User: The target is the ribonuclease P protein component from an unclassified Bacteroidota.

Target sequence: METNGNTFKKAERLHSVTLISSLFEHGKSMFVYPFKVVFWETSEVVFPPVQILVVVPKRTFKHAVDRNRIKRLIREAYRTNKQLLWEKRSKDAQQLLIGFVYVGKTILSYAEIEKKLILVLHRLS

Starting minibinder: NFEYLLDYIQGVFEAGDPEISGLIQEDAGFPMSISALIEFFRRKYEETGNESYLEVVNYLESLQ

A model of the two together, with the target as the first chain:
């Protein structure tokens, strides 16, 4: 069994327009500042067991460099901590789709982002 | 949850993340054109009545 604790492969990124629409249309949500988290379990067990997307609203952060920095921080926090979620999912669990929406008005430190993302992962597991 | 769909789509196409936009365009087994994405989201607007899908359509049309 190969660990994926420090990787973030292309297949782990949610890219199906049908599933993306389902996530935003039907997804459940929770709030853990600075995140609004939208999540949805599909009806099939597929690999990879979790796919994510990240949203940084343009209306809050006008400069692409700032939005890309926030996306990178969130993706790095996910990449290094995702095992907390993956280790607790059964082999029979449906595929989980997660949208991390950054609703903070300022760019938090990596440490703060990571702390809150870890809390989100525990709540989803 | 609808309110962040446009933010997501804009982020994919505007932030220079061509890998993700390419993946969205390849979802159907072949590269989907911007026109095919427009058609998909227009159908979602017609099915749901949610203005967020129309906003996505308008944005995608502005890229052509």

Advisor: All structures and binding changes discussed here are computed predictions, not experimental observations.

User: The first candidate has phenylalanine in place of Asp27, a binder loop residue that hydrogen-bonds to target Ser16. What happens?

Advisor: Predicted affinity is much lower, so the starting design remains the reference. The binder cannot be placed reliably, perhaps because a bulky ring is a poor partner for the serine hydroxyl.

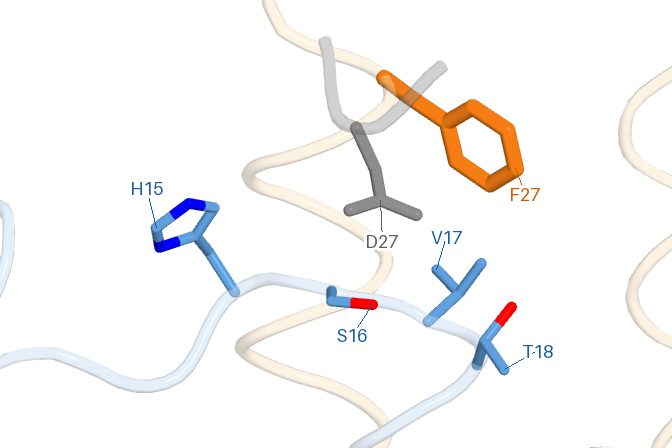
Phenylalanine (orange) in place of binder Asp27 (gray), overlaid on the earlier pose, with target His15 to Thr18 in blue. Throughout, dashed lines are the polar contacts of just the one model drawn; the text counts only contacts that most of the models share.

User: What about leucine in place of Phe2, which rests against target Glu25 from the binder's first helix?

Advisor: Predicted affinity is higher, and this becomes the reference. Leu2 touches target Phe24 and Glu25, with a backbone hydrogen bond to Phe24. The smaller side chain may let the helix start sit closer, although backbone bonds to target Asn68 and Lys71 are lost farther along.

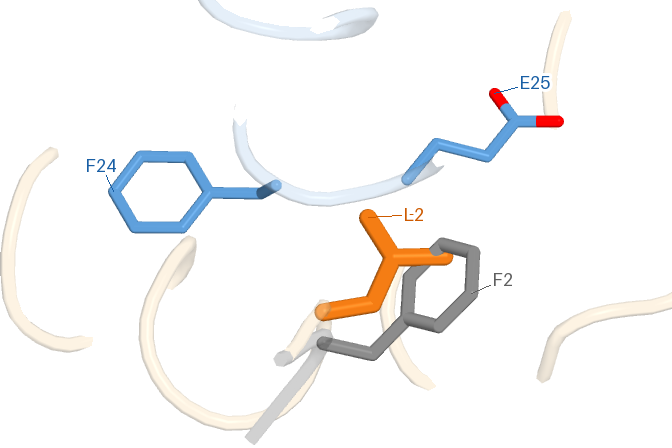
Leucine in place of binder Phe2, beside target Phe24 and Glu25.

User: Next come proline in place of Asn1 and isoleucine in place of Gln25, both in binder loops. Asn1 contacts target Phe24, Gly27 and Val38; Gln25 pairs its backbone with target His15 and Val17.

Advisor: Predicted affinity is about the same, and neither is kept. Pro1 touches only Val38 and Ile25 has no lasting contact, but gains elsewhere, including a hydrogen bond to target Lys71, may compensate.

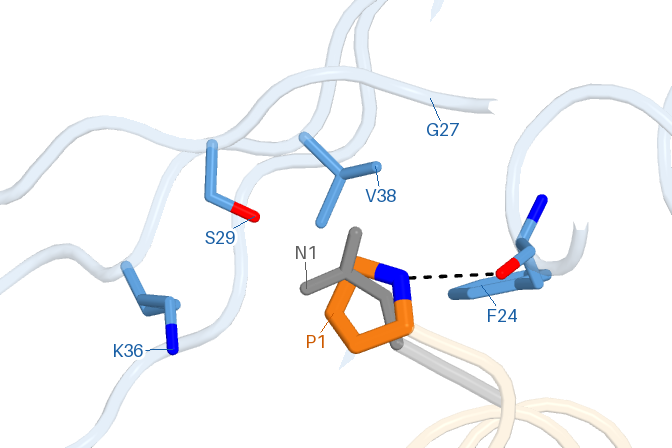
Proline in place of binder Asn1, near target Phe24, Gly27 and Val38.

User: And methionine in place of that Asn1, with leucine in place of Asp27, which now hydrogen-bonds to target Ser16 and Thr18?

Advisor: This candidate has far lower predicted affinity and no dependable bound structure, so the reference stays. The substitutions are not separated, but a second large drop with a hydrophobic residue at binder position 27 suggests its polar group matters.

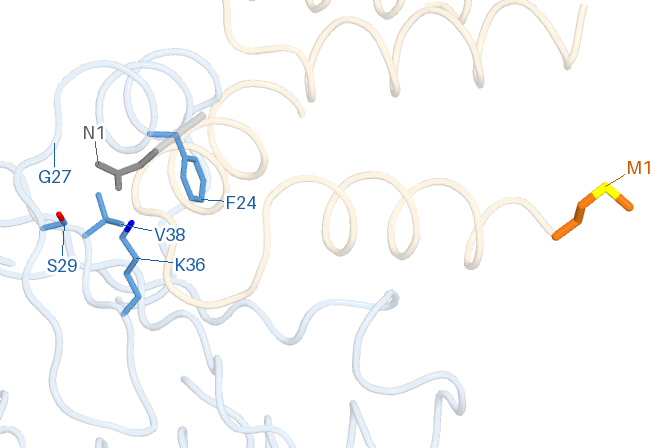
Methionine in place of binder Asn1, overlaid on the earlier pose near target Phe24, Gly27 and Val38.

User: Asp7, in the binder's first helix, touches target Pro57 and forms a salt bridge with Arg59. How does tyrosine in its place fare?

Advisor: Predicted affinity is essentially unchanged, and Asp7 stays. Tyrosine lies against both target residues and hydrogen-bonds to Arg59, which plausibly makes up for the lost charge pair.

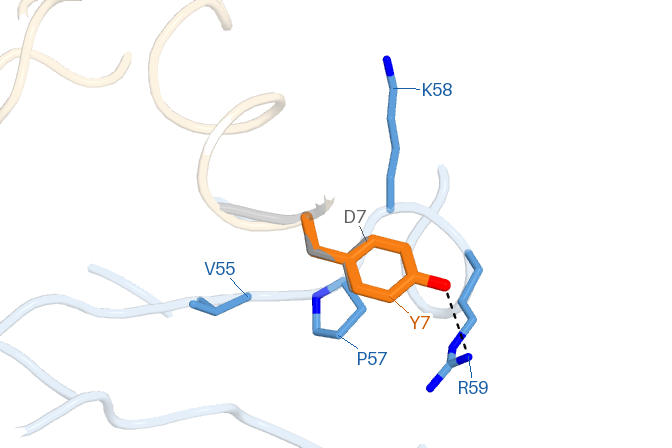
Tyrosine in place of binder Asp7, beside target Pro57 and Arg59.

User: Consider aspartate in place of Ala15 and lysine in place of Asn50. Ala15, in the first helix, grazes target Asn68; Asn50, in a loop, has no consistent target contact.

Advisor: Together they give higher predicted affinity, and both enter the reference. Asp15 forms salt bridges with target Arg67 and Lys71 and a backbone hydrogen bond to Asn68, while Lys50 reaches target Glu25. Each meets an opposite charge, so either or both could be responsible.

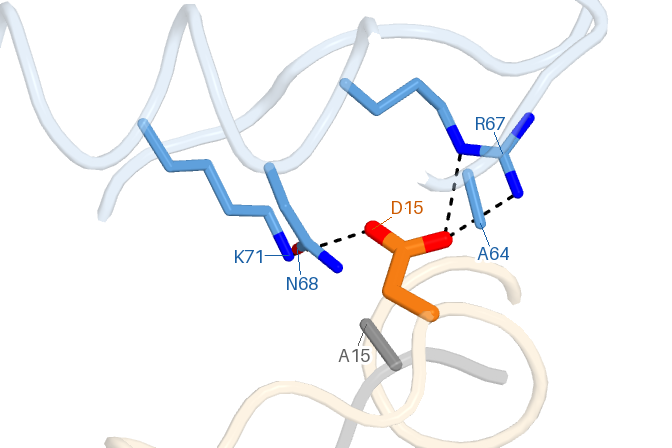
Aspartate in place of binder Ala15, near target Arg67, Asn68 and Lys71.

User: What of tyrosine in place of Asn1, which currently touches target Val38 and hydrogen-bonds to the Gly27 backbone?

Advisor: Predicted affinity holds level, so the reference stands. Tyrosine spreads over target Gly27, Lys28, Ser29, Lys36 and Val38, with hydrogen bonds to Ser29 and the Phe24 backbone. The contacts do not explain why this brings no gain.

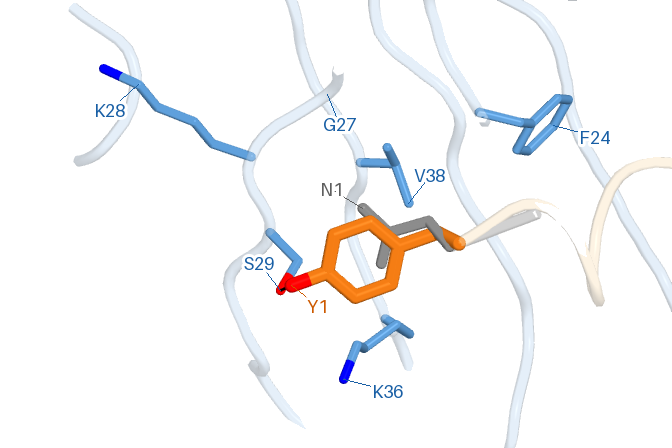
Tyrosine in place of binder Asn1, among target Gly27, Ser29, Lys36 and Val38.

User: Suppose glutamine goes in place of Asp15, the binder's partner for target Arg67, Asn68 and Lys71.

Advisor: Predicted affinity is lower, and Asp15 is retained. Glutamine is polar but neutral, and makes no persistent target contact. That points to negative charge as the useful feature beside this basic patch.

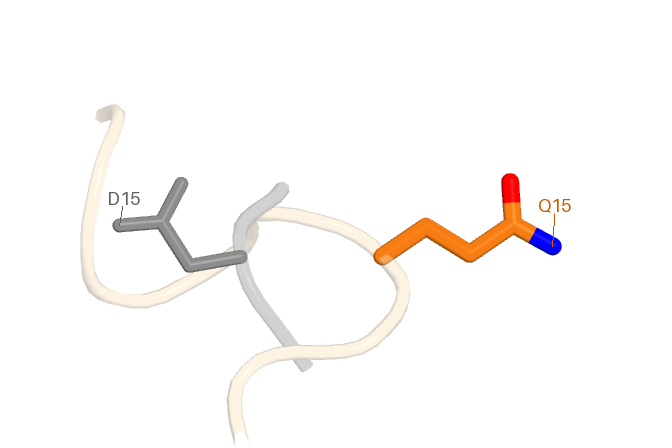
Glutamine in place of binder Asp15, with the earlier binder overlaid on the new pose.

User: Tyr4, in the binder's first helix, sits against target Phe24, Lys36 and Val101. What does phenylalanine in its place do?

Advisor: It leaves predicted affinity much as it is and is not adopted. The ring keeps all three contacts, so the hydroxyl seems dispensable.

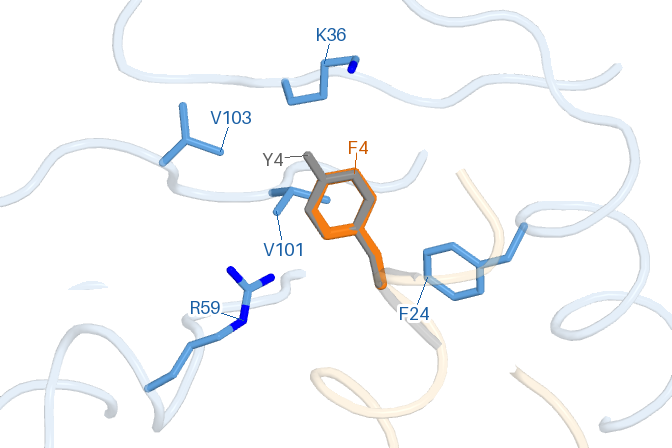
Phenylalanine in place of binder Tyr4, beside target Phe24, Lys36 and Val101.

User: How about asparagine in place of Glu26, a binder loop residue that only brushes target Ser16, Thr18 and Leu19?

Advisor: Higher predicted affinity makes this the new reference. Asn26 merely skims target Val17, so its own contacts explain little. Nearby, binder Ile24 gains contact with target Ile20, and binder Asp27 hydrogen-bonds to target Thr18, suggesting that the loop settles better.

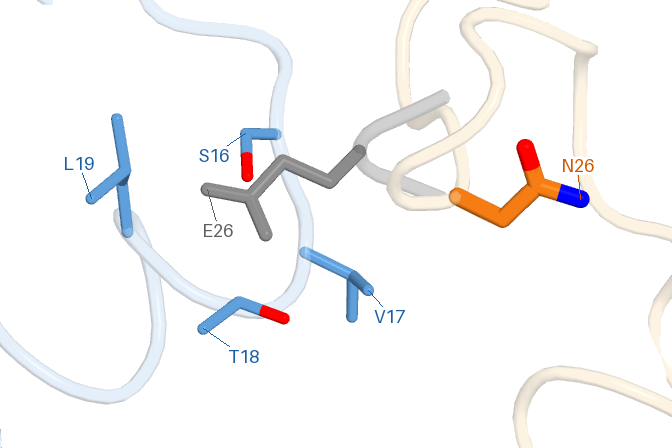
Asparagine in place of binder Glu26, near target Ser16 to Leu19.

User: And leucine in place of Tyr4, the ring against target Phe24, Lys36 and Val101?

Advisor: There is little change in predicted affinity, so Tyr4 stays. Leucine reaches the same three residues, implying that this contact does not require an aromatic ring.

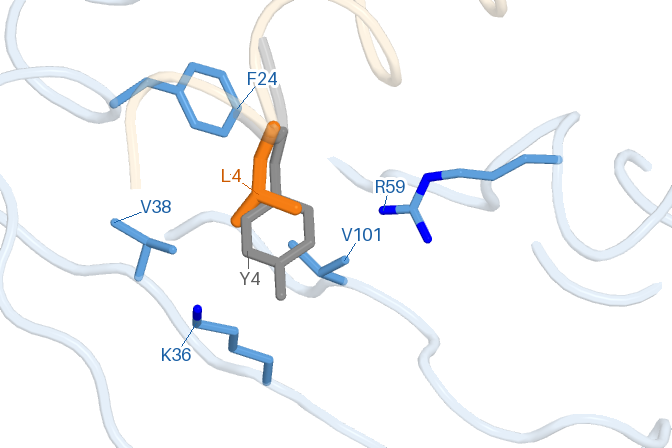
Leucine in place of binder Tyr4, beside target Phe24, Lys36 and Val101.

User: Another candidate puts serine in place of that same Tyr4 and valine in place of Met32, a loop residue touching target Val17.

Advisor: Predicted affinity is similar, and neither is carried forward. Ser4 touches target Phe24 and hydrogen-bonds to Lys36. Val32 loses contact with the target, but binder Leu37 now meets Val17, possibly covering for it.

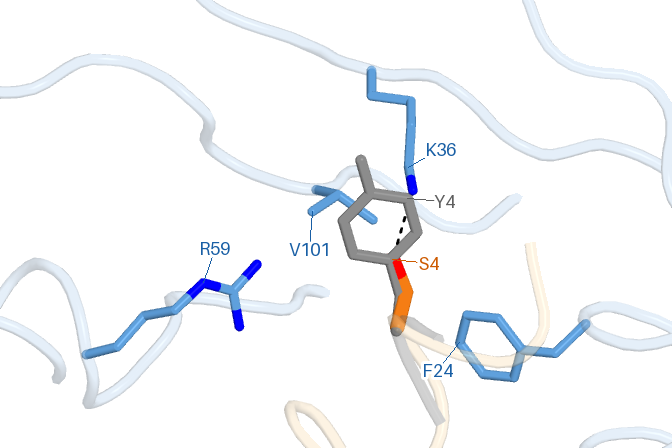
Serine in place of binder Tyr4, near target Phe24, Lys36 and Val101.

User: What does proline in place of Asn1 do alone, given the asparagine's contacts with target Gly27 and Val38?

Advisor: Predicted affinity hardly moves, leaving the reference as it is. Proline touches both residues without the hydrogen bond to Gly27, so that bond probably contributes little.

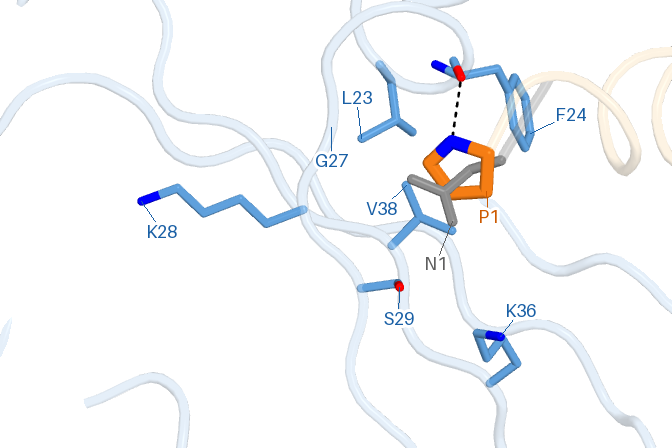
Proline in place of binder Asn1, beside target Gly27 and Val38.

User: Now take valine in place of Asn26 and histidine in place of Lys50. In these binder loops, Asn26 grazes target Val17 and Lys50 forms a salt bridge with target Glu25.

Advisor: The pair has lower predicted affinity and is set aside. Val26 still grazes Val17, and histidine, usually neutral, touches Glu25 without a salt bridge. Binder Asp27 also loses its bond to target Thr18. Either loss could matter, so neither substitution can be singled out.

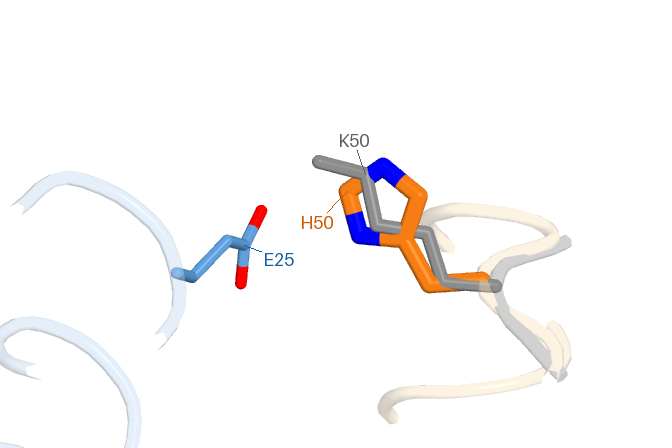
Histidine in place of binder Lys50, beside target Glu25.

User: What about valine in place of the binder's Ile20, a loop residue in faint contact with target Lys71 and Arg75?

Advisor: Predicted affinity is comparable, and isoleucine stays. Valine only just reaches Arg75; with so little contact to begin with, losing one carbon probably costs little.

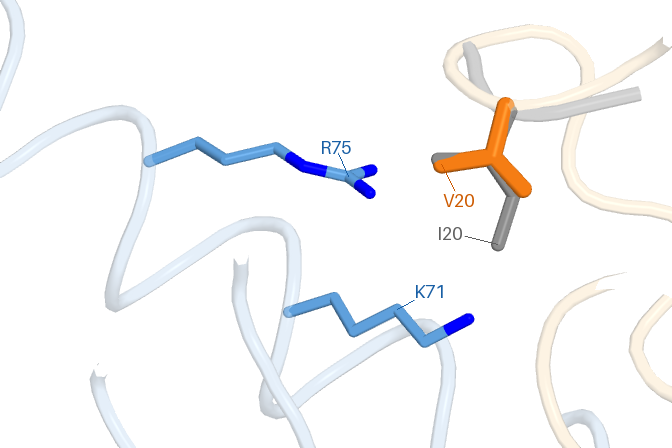
Valine in place of binder Ile20, near target Lys71 and Arg75.

User: And tryptophan in place of Asn1, with leucine in place of Phe40? Asn1 contacts target Gly27 and Val38, while Phe40, in the second helix, lies against target Val17 and Ser21.

Advisor: Predicted affinity is much lower, so neither is kept. Trp1 touches target Phe24, Ser29, Lys36 and Val38, while Leu40 retains only Val17. Binder Lys44 loses its salt bridge to target Glu25, and binder Tyr53 its hydrogen bond to target Ser21. Since position 1 tolerates tyrosine and proline, losing Phe40 is the likelier cause, though no candidate isolates it.

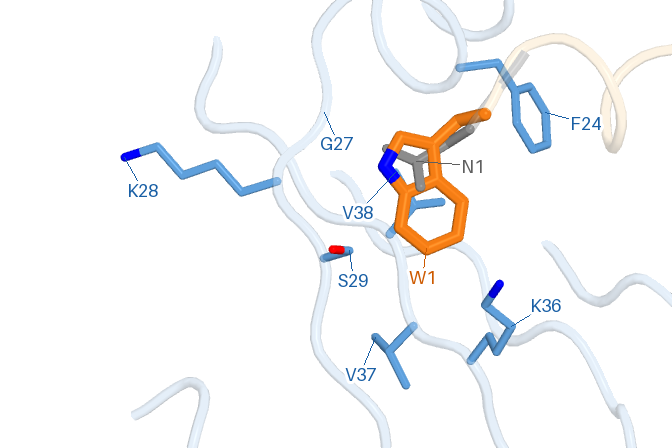
Tryptophan in place of binder Asn1, among target Phe24, Ser29, Lys36 and Val38.

User: Which design is best overall?

Advisor: The reference carrying Leu2, Asp15, Asn26 and Lys50, whose predicted affinity is much higher than the starting design's.

Its sequence: NLEYLLDYIQGVFEDGDPEISGLIQNDAGFPMSISALIEFFRRKYEETGKESYLEVVNYLESLQ

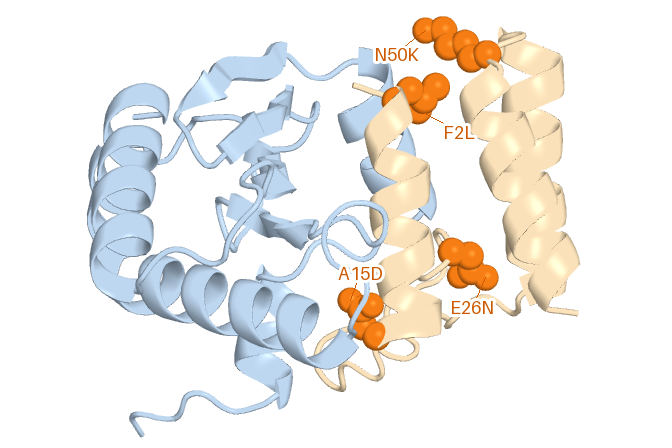
The whole final complex, with the target pale blue, the binder pale orange and side chains that differ from the start as orange spheres.

User: What does this target want from a binder?

Advisor: The predictions favor a hydrophobic center bordered by complementary charges. Binder Leu2, Tyr4, Leu5 and Tyr8 gather around target Phe24, with leucine preferred to phenylalanine at position 2. Binder Ile24, Met32, Phe40 and Phe41 cover target Val17.

Acidic side chains suit the target's basic face, most clearly Asp15 against target Arg67 and Lys71. Binder Glu14, Asp17 and Glu19 also form modelled salt bridges, though no substitution tests them. Target Glu25 is met by positive charges at binder positions 44 and 50. In the loop beside target Ser16 to Thr18, the predictions favor asparagine at 26 and aspartate at 27.

Binder positions 1, 4, 7 and 20 tolerate some variation without a predicted gain. The changes to avoid are a hydrophobic residue at 27 and loss of the charge at 15, and, less certainly, shrinking Phe40 or replacing Asn26 and Lys50.